# Mutating a minibinder at a strand and helix site on SecB

The site on the protein-export protein SecB from a Porticoccaceae bacterium combines two kinds of chemistry. A largely polar β-strand offers backbone hydrogen bonds, while nearby helices present aliphatic and aromatic side chains. A binder must align with the strand and fit against the helices at once. All structures are computed, and every statement about binding is a prediction from a modelled interface, not a measurement.

Target sequence: MADTEGNDQNPAVDQTPEEPSFSPQRLYLKDLSFETPKGTALFLRQWEPKIQQDLSTTSSKLGNDLFEVALRITITVKQEEDVLYLIEAEQGGIFKITGLSDQQLSQVLNTTCPNILFPYAREIIDSTVTKASFPPIMLPPVNFDSLFIAAVNKAKSDESAMAVQEENPVAH

Starting 69-residue minibinder: QRRRPVIVQRVRARVVVDDDGFLSVKYTIWIDPVYVDDDDDVDVEVERADDGDEVEIIIVNGIIIVVAN

Structure prediction before any mutation:
């Protein structure tokens, strides 16, 4: 019979799932800038500043399972609407990441990677502002896991609740 | 006037797609030390982002307590 296929067709390959792997390869400072627009007169004032912290990540695929993640942190310190100083640090890392789905990869790039990069950027920011004779900021820890999950889940919930989910075109 | 410091972080988050097509989030965080009496709860006002593409997150001493849009 054409039953030569007798149970011996392409056997379902007994594939063990590829094991996930995550390995930081290199960490480095990409950029640092520090500005004090008002100059030395600021040191005569009482120190009661308000701190704004802007965080963003960017990710690039480098090939061979390598990804660059860069965490940019911009700190703007104001008092009475005057900018006392502005400091920006961009901390980068190259990570080798294998065995993850696209969704898992996206999560790692937005949580695990910036969690690793943040203390390096915080140290550079604190040491730089201290060299300028300002009190260290002592940025609170940031849990990118919790923040990312909260932001993505809320955006997903809003999309489900709204008939129109179009913001500006998704491209940025 | 026994008061304890509580760190309040108000976070606005915007989900975007970067140039390589990866999902990413931009965060703006305002850091406020708030002093409360020992027996009082922390009273944090929620200010909603009306532009629709940002998520507001309130963190008290490292714990997320409000997520709003």
């Amino acid at each position: 019979m054409a039953d030569t296929e007798g149970n011996d067709q392409n056997p379902a390959v007994d594939q063990t799932p590829e094991e996930p792997s995550f390995s930081p390869q290199r960490l480095y400072l990409k950029d640092l800038s520090f500005e004090t627009p008002k100059g030395t007169a600021l040191f005569l004032r009482q120190w009661e500043p308000k701190i704004q912290q802007d965080l963003s990540t960017t990710s690039s695929k480098l090939g061979n399972d390598l990804f660059e993640v860069a965490l940019r942190i911009t700190i703007t310190v104001k008092q009475e609407e005057d900018v006392l100083y502005l400091i920006e640090a961009e901390q980068g890392g190259i990570f080798k990441i294998t065995g993850l789905s696209d969704q898992q990869l996206s999560q790692v790039l937005n949580t695990t990677c910036p969690n690793i990069l943040f203390p390096y950027a915080r140290e550079i920011i604190d040491s730089t502002v201290t060299k300028a004779s300002f009190p260290p900021i002592m940025l609170p820890p940031v849990n990118f896991d919790s923040l990312f999950i909260a932001a993505v889940n809320k955006a997903k919930s809003d999309e489900s609740a709204m008939a129109v989910q179009e913001e500006n075109p998704v491209a940025h | 006037q026994r008061r304890r410091p509580v760190i309040v972080q108000r976070v606005r988050a915007r989900v975007v797609v970067d140039d390589d097509g990866f999902l990413s989030v931009k965060y703006t965080i305002w850091i406020d030390p708030v002093y409360v009496d020992d027996d009082d709860d922390v009273d944090v006002e929620v200010e909603r982002a009306d532009d629709g593409d940002e998520v507001e997150i309130i963190i008290v001493n490292g714990i997320i307590i409000v997520v709003a849009n």

The binder's second strand pairs with SecB through backbone hydrogen bonds from Tyr27, Ile29 and Ile31 to target Leu55, Gln53 and Ile51, respectively. Its other strands contact target Pro140 and the helix bearing Leu147 and Ala151. Each trial mutates the working design, the best so far, and is compared with it.

## Trial 1: T28H/V55Q/I64G

With T28H/V55Q/I64G, the modelled interface deteriorates sharply. No reliable pose emerges, so only the original contacts are known. Binder Thr28, on the pairing strand, hydrogen-bonds to target Asp54, while binder Val55 and Ile64 lie against target Lys154 and Ser146. All three are β-branched, and replacing them may weaken the binder's sheet as well as these contacts.

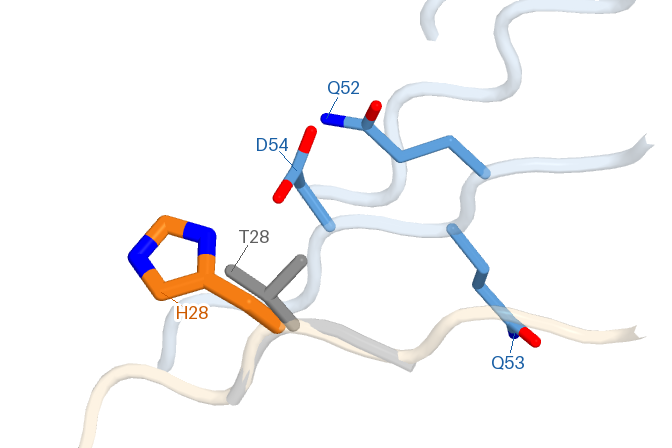
T28H beside target Gln52, Gln53 and Asp54, with the old side chain gray, the new one orange and target residues blue. Each close-up shows one of several predicted models, with close polar atoms joined by dashes; the discussion ignores those that don't recur across predictions.

## Trial 2: D20K/W30D/P33R

D20K/W30D/P33R is expected to be a stronger binder and becomes the working design. In a binder loop, Lys20 gives up the aspartate's hydrogen bond to the backbone of target Lys61 and only grazes Ser59 and Ser60. Binder Asp30 loses the tryptophan's packing on target Gln52, and position 33 makes no consistent contact before or after. These contacts do not explain the gain.

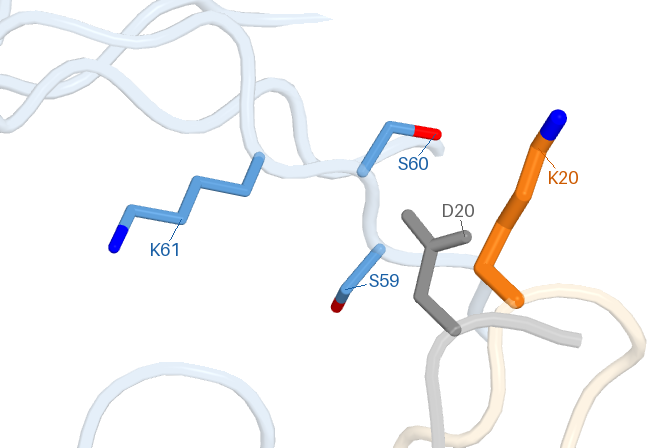
D20K near target Ser59, Ser60 and Lys61.

## Trial 3: L23V/D30W/G52D

L23V/D30W/G52D leaves the modelled interface about as good as before and is not retained. Binder Val23 keeps the backbone hydrogen bond to target Asn110 but no longer reaches Phe148. The restored Trp30 again rests on target Gln52, while binder Asp52 loses the glycine's marginal contact with target Asp158. The changes may offset one another, or each may matter little.

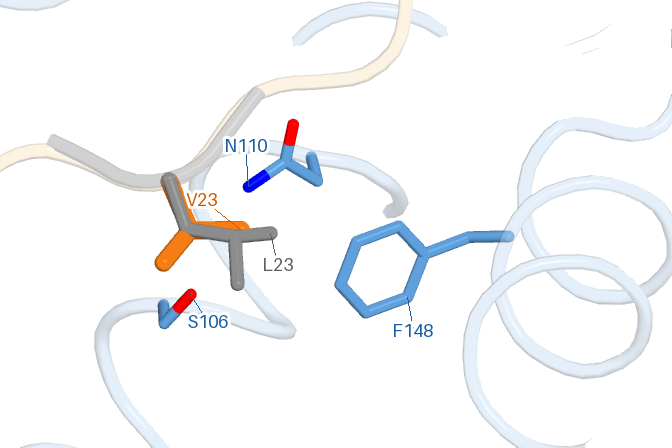
L23V with target Ser106, Asn110 and Phe148.

## Trial 4: V15A/L23Y/V25I

The V15A/L23Y/V25I variant is expected to be a weaker binder. Binder Ala15 still meets target Ala151. Tyr23 reaches target Phe148 and Val152 but loses the backbone bond to Asn110, and Ile25 gains a backbone bond to target Thr57 while leaving Ala151. The unchanged binder Tyr27 also loses its hydrogen bond to target Phe148, suggesting that the bulkier residues shift the strand against the helix.

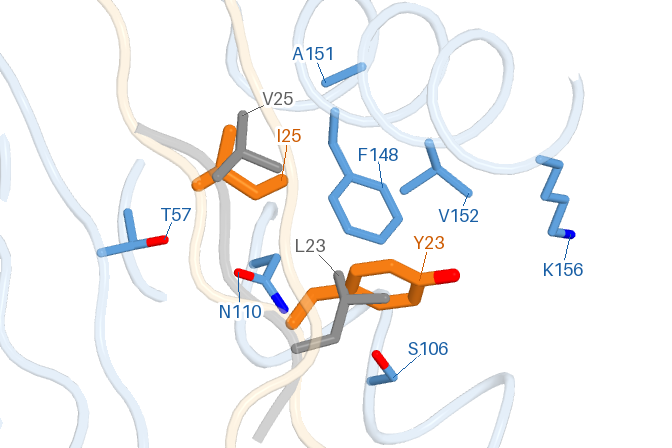
V25I and L23Y among target Thr57, Ser106, Asn110, Phe148, Ala151, Val152 and Lys156.

## Trial 5: L23N/Y27F/D32N/N69H

The modelled interface deteriorates greatly with L23N/Y27F/D32N/N69H. Binder Phe27 keeps the tyrosine's packing on target Leu55, Phe144 and Leu147, but has no hydroxyl to bond to the Phe148 backbone. Binder Asn23 trades packing on Phe148 for a hydrogen bond to target Ser106, while positions 32 and 69 keep their contacts. Losing both links to Phe148 is a plausible cause.

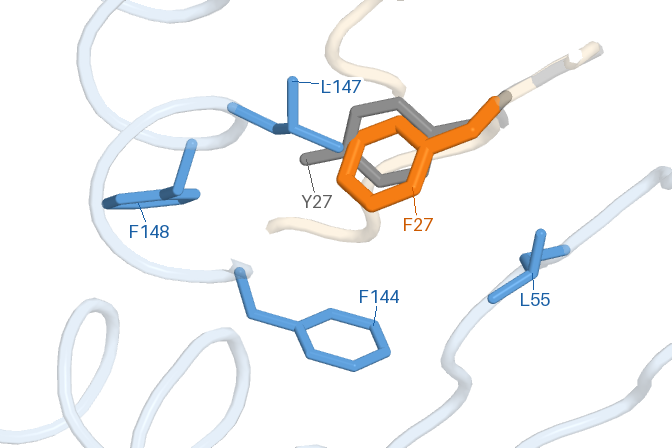
Y27F with target Leu55, Phe144, Leu147 and Phe148.

## Trial 6: R12G/D18E/F22I/N69K

R12G/D18E/F22I/N69K is expected to be a much weaker binder, and its placement is uncertain. In the working design, binder Phe22 lies against target Ser59, Ser60, Phe67 and Leu109, and binder Asp18 bonds to the Ser59 backbone. Isoleucine may not fill the ring's space, and glutamate may overshoot the bond. Glycine in the first strand and lysine at position 69, near target Lys154, could also contribute.

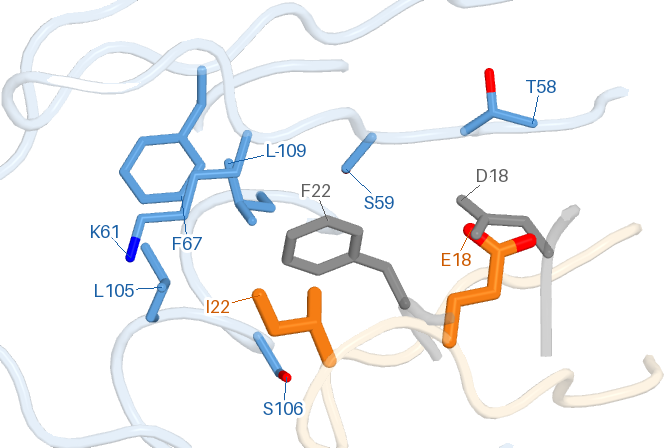
F22I and D18E with target Thr58, Ser59, Lys61, Phe67, Leu105, Ser106 and Leu109.

## Trial 7: A13I/F22Y/I57K

Under A13I/F22Y/I57K, the modelled interface deteriorates severely, leaving no dependable pose. Binder Ile57 had rested on target Leu147 and Ala150, a nonpolar patch that probably suits lysine poorly. Tyr22 adds a hydroxyl to the ring that sat by target Phe67 and Leu109, and Ile13 adds bulk near target Ala151. Their effects cannot be separated.

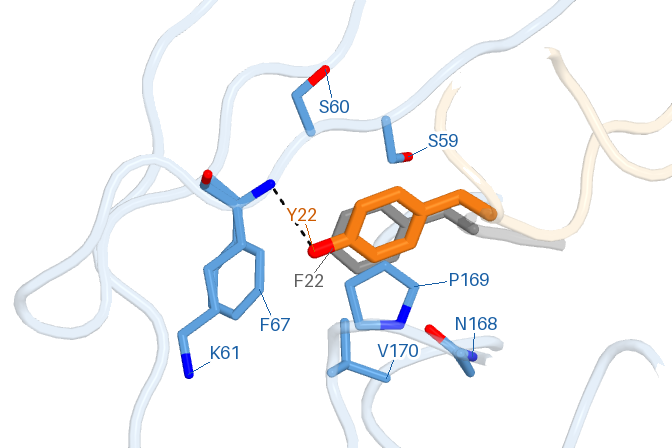
F22Y with target Ser59, Ser60, Lys61, Phe67, Asn168, Pro169 and Val170.

## Trial 8: R12L/V15L/Y27E/D32N

R12L/V15L/Y27E/D32N is expected to be a weaker binder. Binder Glu27 preserves the backbone pairing but loses the packing on target Phe144 and the bond to Phe148, and places a carboxylate among nonpolar side chains. Binder Ile31 also leaves target Pro140, while positions 12 and 32 remain peripheral. Binder Leu15 extends to target Phe148 and Val152, which may help explain why the decline is smaller than in the Phe27 variant.

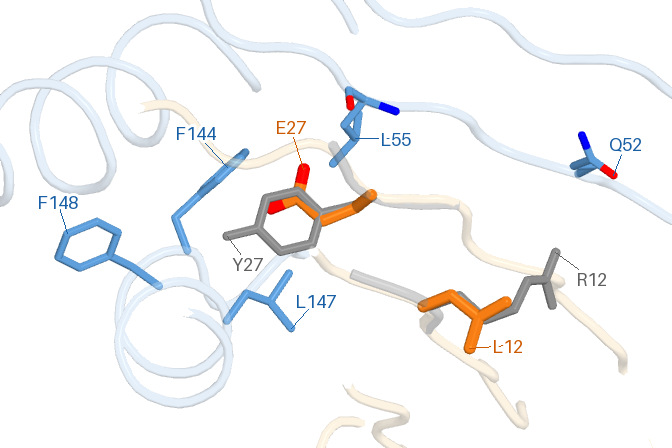
Y27E and R12L with target Gln52, Leu55, Phe144, Leu147 and Phe148.

## Trial 9: D19N/Y27F/I29M/I57V

With D19N/Y27F/I29M/I57V, the design is expected to be a far weaker binder. Its pose is unreliable, so any explanation is tentative. The binder again loses the Tyr27 hydroxyl, exchanges branched Ile29 for flexible methionine beside target Gln53, and shortens the side chain facing target Leu147 and Ala150. Binder Asp19 had no persistent contact to lose.

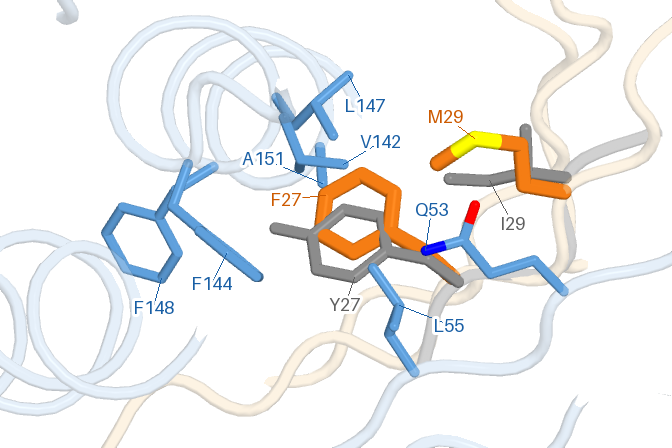
Y27F and I29M, overlaid on the earlier design's pose, with target Gln53, Leu55, Val142, Phe144, Leu147, Phe148 and Ala151.

## Trial 10: V11I/D18N/S24V/G52D

The modelled interface deteriorates after V11I/D18N/S24V/G52D. Binder Ser24 had hydrogen-bonded to both the backbone and side chain of target Thr57, which valine's side chain cannot do. Binder Asn18 loses the aspartate's bond to the target Ser59 backbone. Ile11 keeps its contact with target Leu147 and binder Asp52 stays marginal, so the lost hydrogen bonds are the likelier cause.

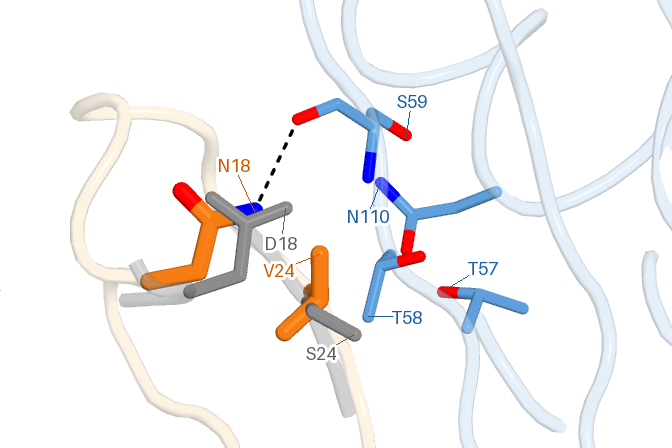
S24V and D18N with target Thr57, Thr58, Ser59 and Asn110.

## Trial 11: Q9E/S24T/V66S/N69W

Q9E/S24T/V66S/N69W improves the modelled interface and is carried forward as the working design. Unlike valine, binder Thr24 keeps the hydrogen bonds to target Thr57, and its branching may favor the strand. Terminal Trp69 offers target Lys154 a broader surface than asparagine did, and binder Gly52 gains a backbone bond to that lysine. Binder Glu9 stays on target Pro140, and Ser66 has no regular contact. Minor helix contacts from binder Ile64 and Val67 disappear. No single mutation can be credited.

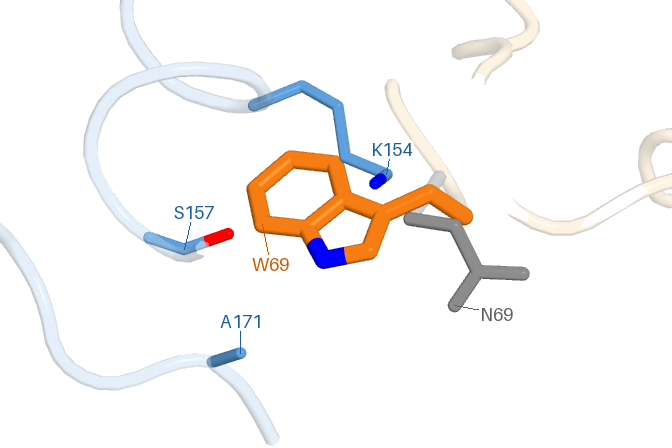
N69W with target Lys154, Ser157 and Ala171.

## Trial 12: E9K/D18A/F22L

E9K/D18A/F22L is expected to be a much weaker binder. Binder Leu22 stays along the target strand but loses Phe67 and Leu109. Ala18 gives up target Thr58 and the bond to Ser59, and binder Thr24 loses its bond to the Thr57 side chain. Binder Lys9 still meets target Pro140, so loosening around positions 18 to 24 seems the likelier cause, although the charge reversal may contribute.

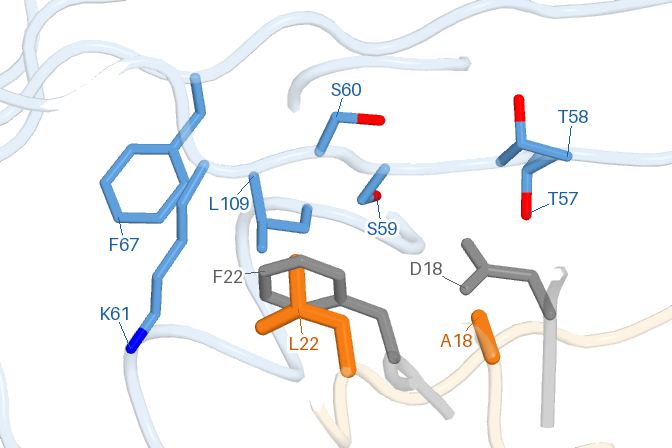
F22L and D18A with target Thr57, Thr58, Ser59, Ser60, Lys61, Phe67 and Leu109.

## Trial 13: E9M/K26Y/I29S/V67W

E9M/K26Y/I29S/V67W makes the modelled interface deteriorate markedly. Binder Ser29 keeps the backbone pairing with target Gln53 but loses the isoleucine's packing, and Met9 only brushes target Pro140. Binder Tyr26 gains target Ser56, and Trp67 reaches target Ile51 and Ile137. Binder Asp18 and Thr24 each lose a hydrogen bond, however, so the new contacts may reflect a shifted fit.

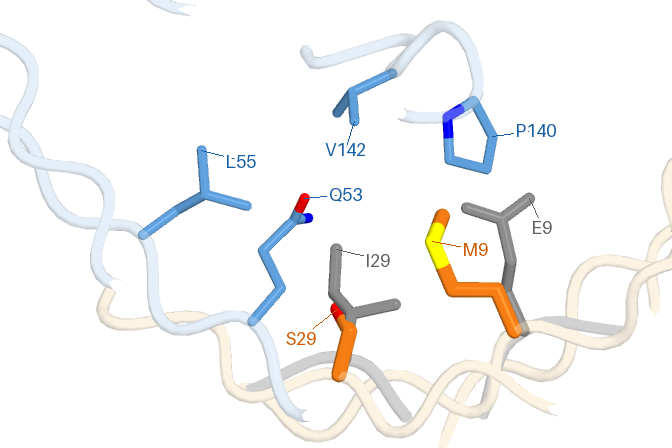
I29S and E9M with target Gln53, Leu55, Pro140 and Val142.

## Trial 14: E9Q/D19N/I29A

The E9Q/D19N/I29A variant is expected to be a far weaker binder. Like serine, binder Ala29 pairs with target Gln53 without packing on it. Gln9, the starting residue, still meets target Pro140, and Asn19 loses only a faint contact. Binder Lys20 gains a bond to target Ser60, but Asp18 loses its bond to Ser59. The repeated pattern suggests that position 29 needs more than its backbone.

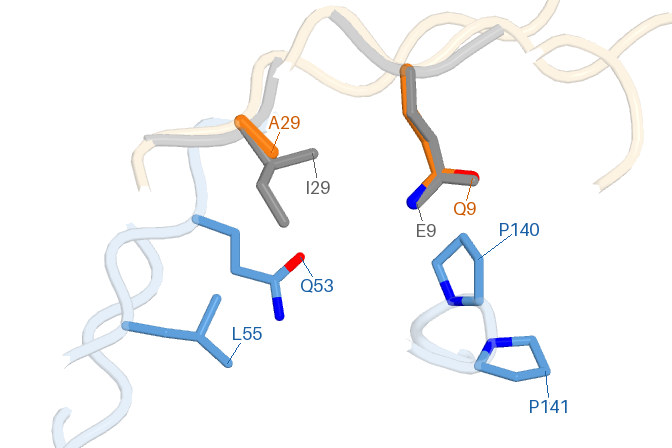
I29A and E9Q with target Gln53, Leu55, Pro140 and Pro141.

## Trial 15: E9R/Y27I/E54R

For E9R/Y27I/E54R, the modelled interface deteriorates steeply and no credible pose remains. Binder Ile27 is nonpolar but lacks the ring and hydroxyl that reached target Phe144 and Phe148. The arginines also reverse two binder charges, one by target Pro140 and one near target Lys154, where repulsion is possible.

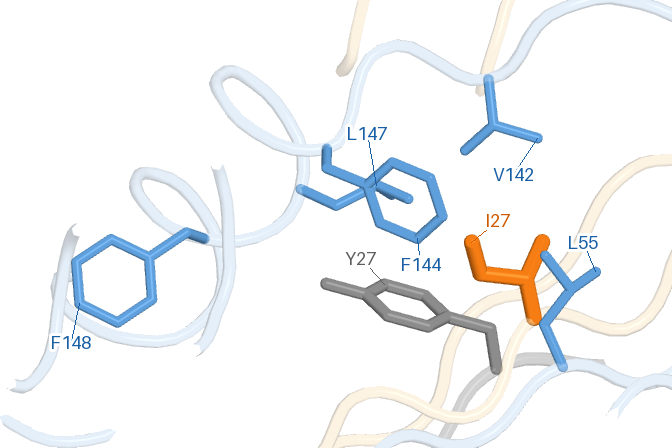
Y27I with target Leu55, Val142, Phe144, Leu147 and Phe148.

## Trial 16: V11Y/D19I/K26E

V11Y/D19I/K26E is expected to be a much weaker binder and cannot be placed with confidence. Binder Val11 had fitted against target Leu147, where tyrosine may be too large. Binder Asp19 and Lys26 made only glancing contacts with the target strand, so their contacts explain little, although effects on charge or folding remain possible.

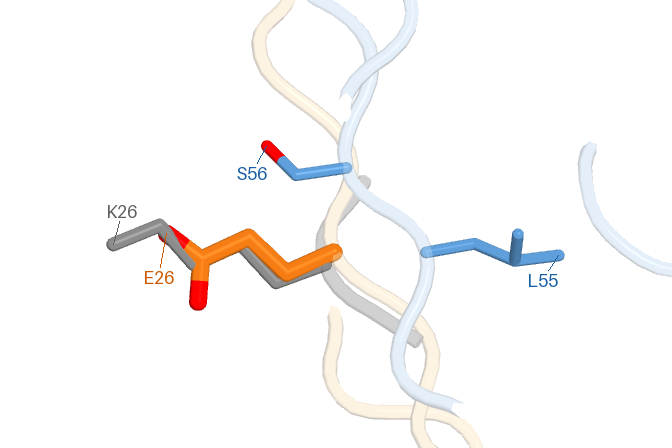
K26E beside target Leu55 and Ser56.

## Trial 17: Y27L/I31L/I59M

The modelled interface deteriorates heavily with Y27L/I31L/I59M, and the pose is again uncertain. Leucine cannot reproduce the hydrogen bond of binder Tyr27. Leu31 reshapes the side chain that lay against target Ile51 and Pro140, and binder Met59 replaces a residue only skirting target Leu147. Hydrophobicity alone appears insufficient at one or more of these positions.

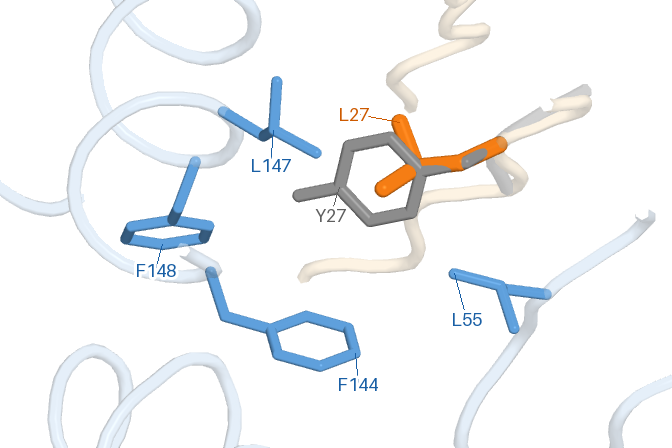
Y27L, overlaid on the earlier design's pose, with target Leu55, Phe144, Leu147 and Phe148.

## Trial 18: D18T/V25W/I57Y

D18T/V25W/I57Y is expected to be a far weaker binder, with no trustworthy pose. Binder Val25 had fitted against target Phe148 and Ala151, and binder Ile57 against Leu147 and Ala150. Large rings at these positions may crowd the helix. Thr18 also removes the carboxylate that bonded to the target Ser59 backbone.

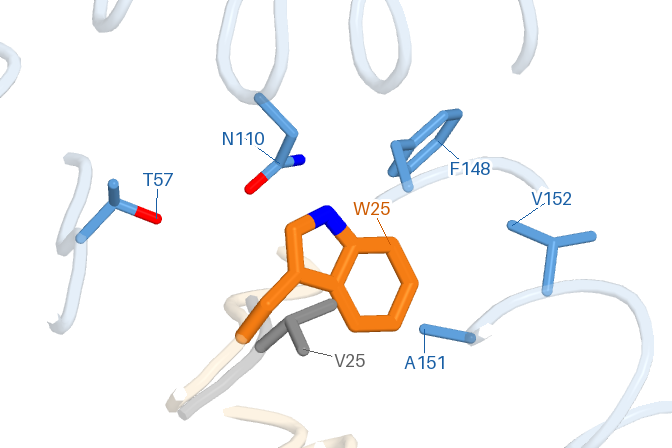
V25W with target Thr57, Asn110, Phe148, Ala151 and Val152.

## The final design

The best design comes from trial 11 and carries Q9E/D20K/S24T/W30D/P33R/V66S/N69W. It is expected to be a much stronger binder than the starting design, and its interface is modelled with confidence.

Final sequence: QRRRPVIVERVRARVVVDDKGFLTVKYTIDIDRVYVDDDDDVDVEVERADDGDEVEIIIVNGIIISVAW

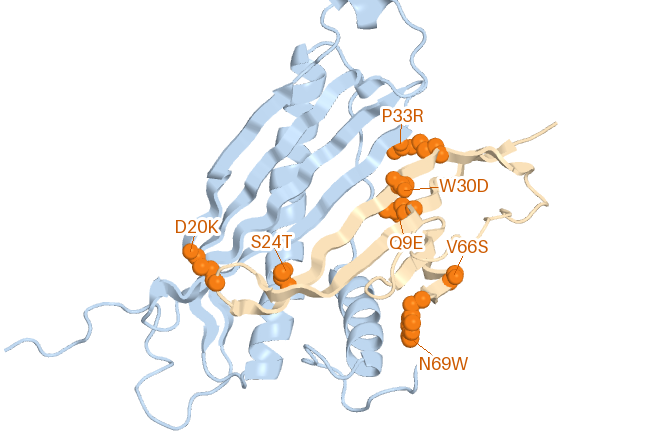
The final complex, with SecB pale blue, the binder pale orange and side chains that differ from the start as orange spheres.

## What this target wants from a binder

Every trial combines mutations, so preferences at single positions are inferences. The predictions favor a binder strand that pairs with target Ile51, Gln53 and Leu55. Tyrosine is preferred at binder position 27, where it combines nonpolar packing with a hydrogen bond to the target Phe148 backbone. Isoleucine suits positions 29 and 31, and phenylalanine at 22 reaches target Phe67 and Leu109.

Along the polar target strand, the predictions favor binder Asp18 for the Ser59 backbone and a small hydroxyl side chain at 24 for Thr57. Against the target helix, they favor compact aliphatic residues at binder positions 11, 15, 25 and 57. Binder positions 23 and 30 allow some variation, and Glu9 and Trp69 belong to the best combination without being individually established.

The changes to avoid are replacing binder Tyr27 or Phe22, shrinking Ile29, removing the hydrogen-bonding groups at 18 and 24, and putting large rings at 11, 25 or 57 or a charge at 57. Added contacts do not reliably improve the prediction when existing packing and hydrogen bonds are lost.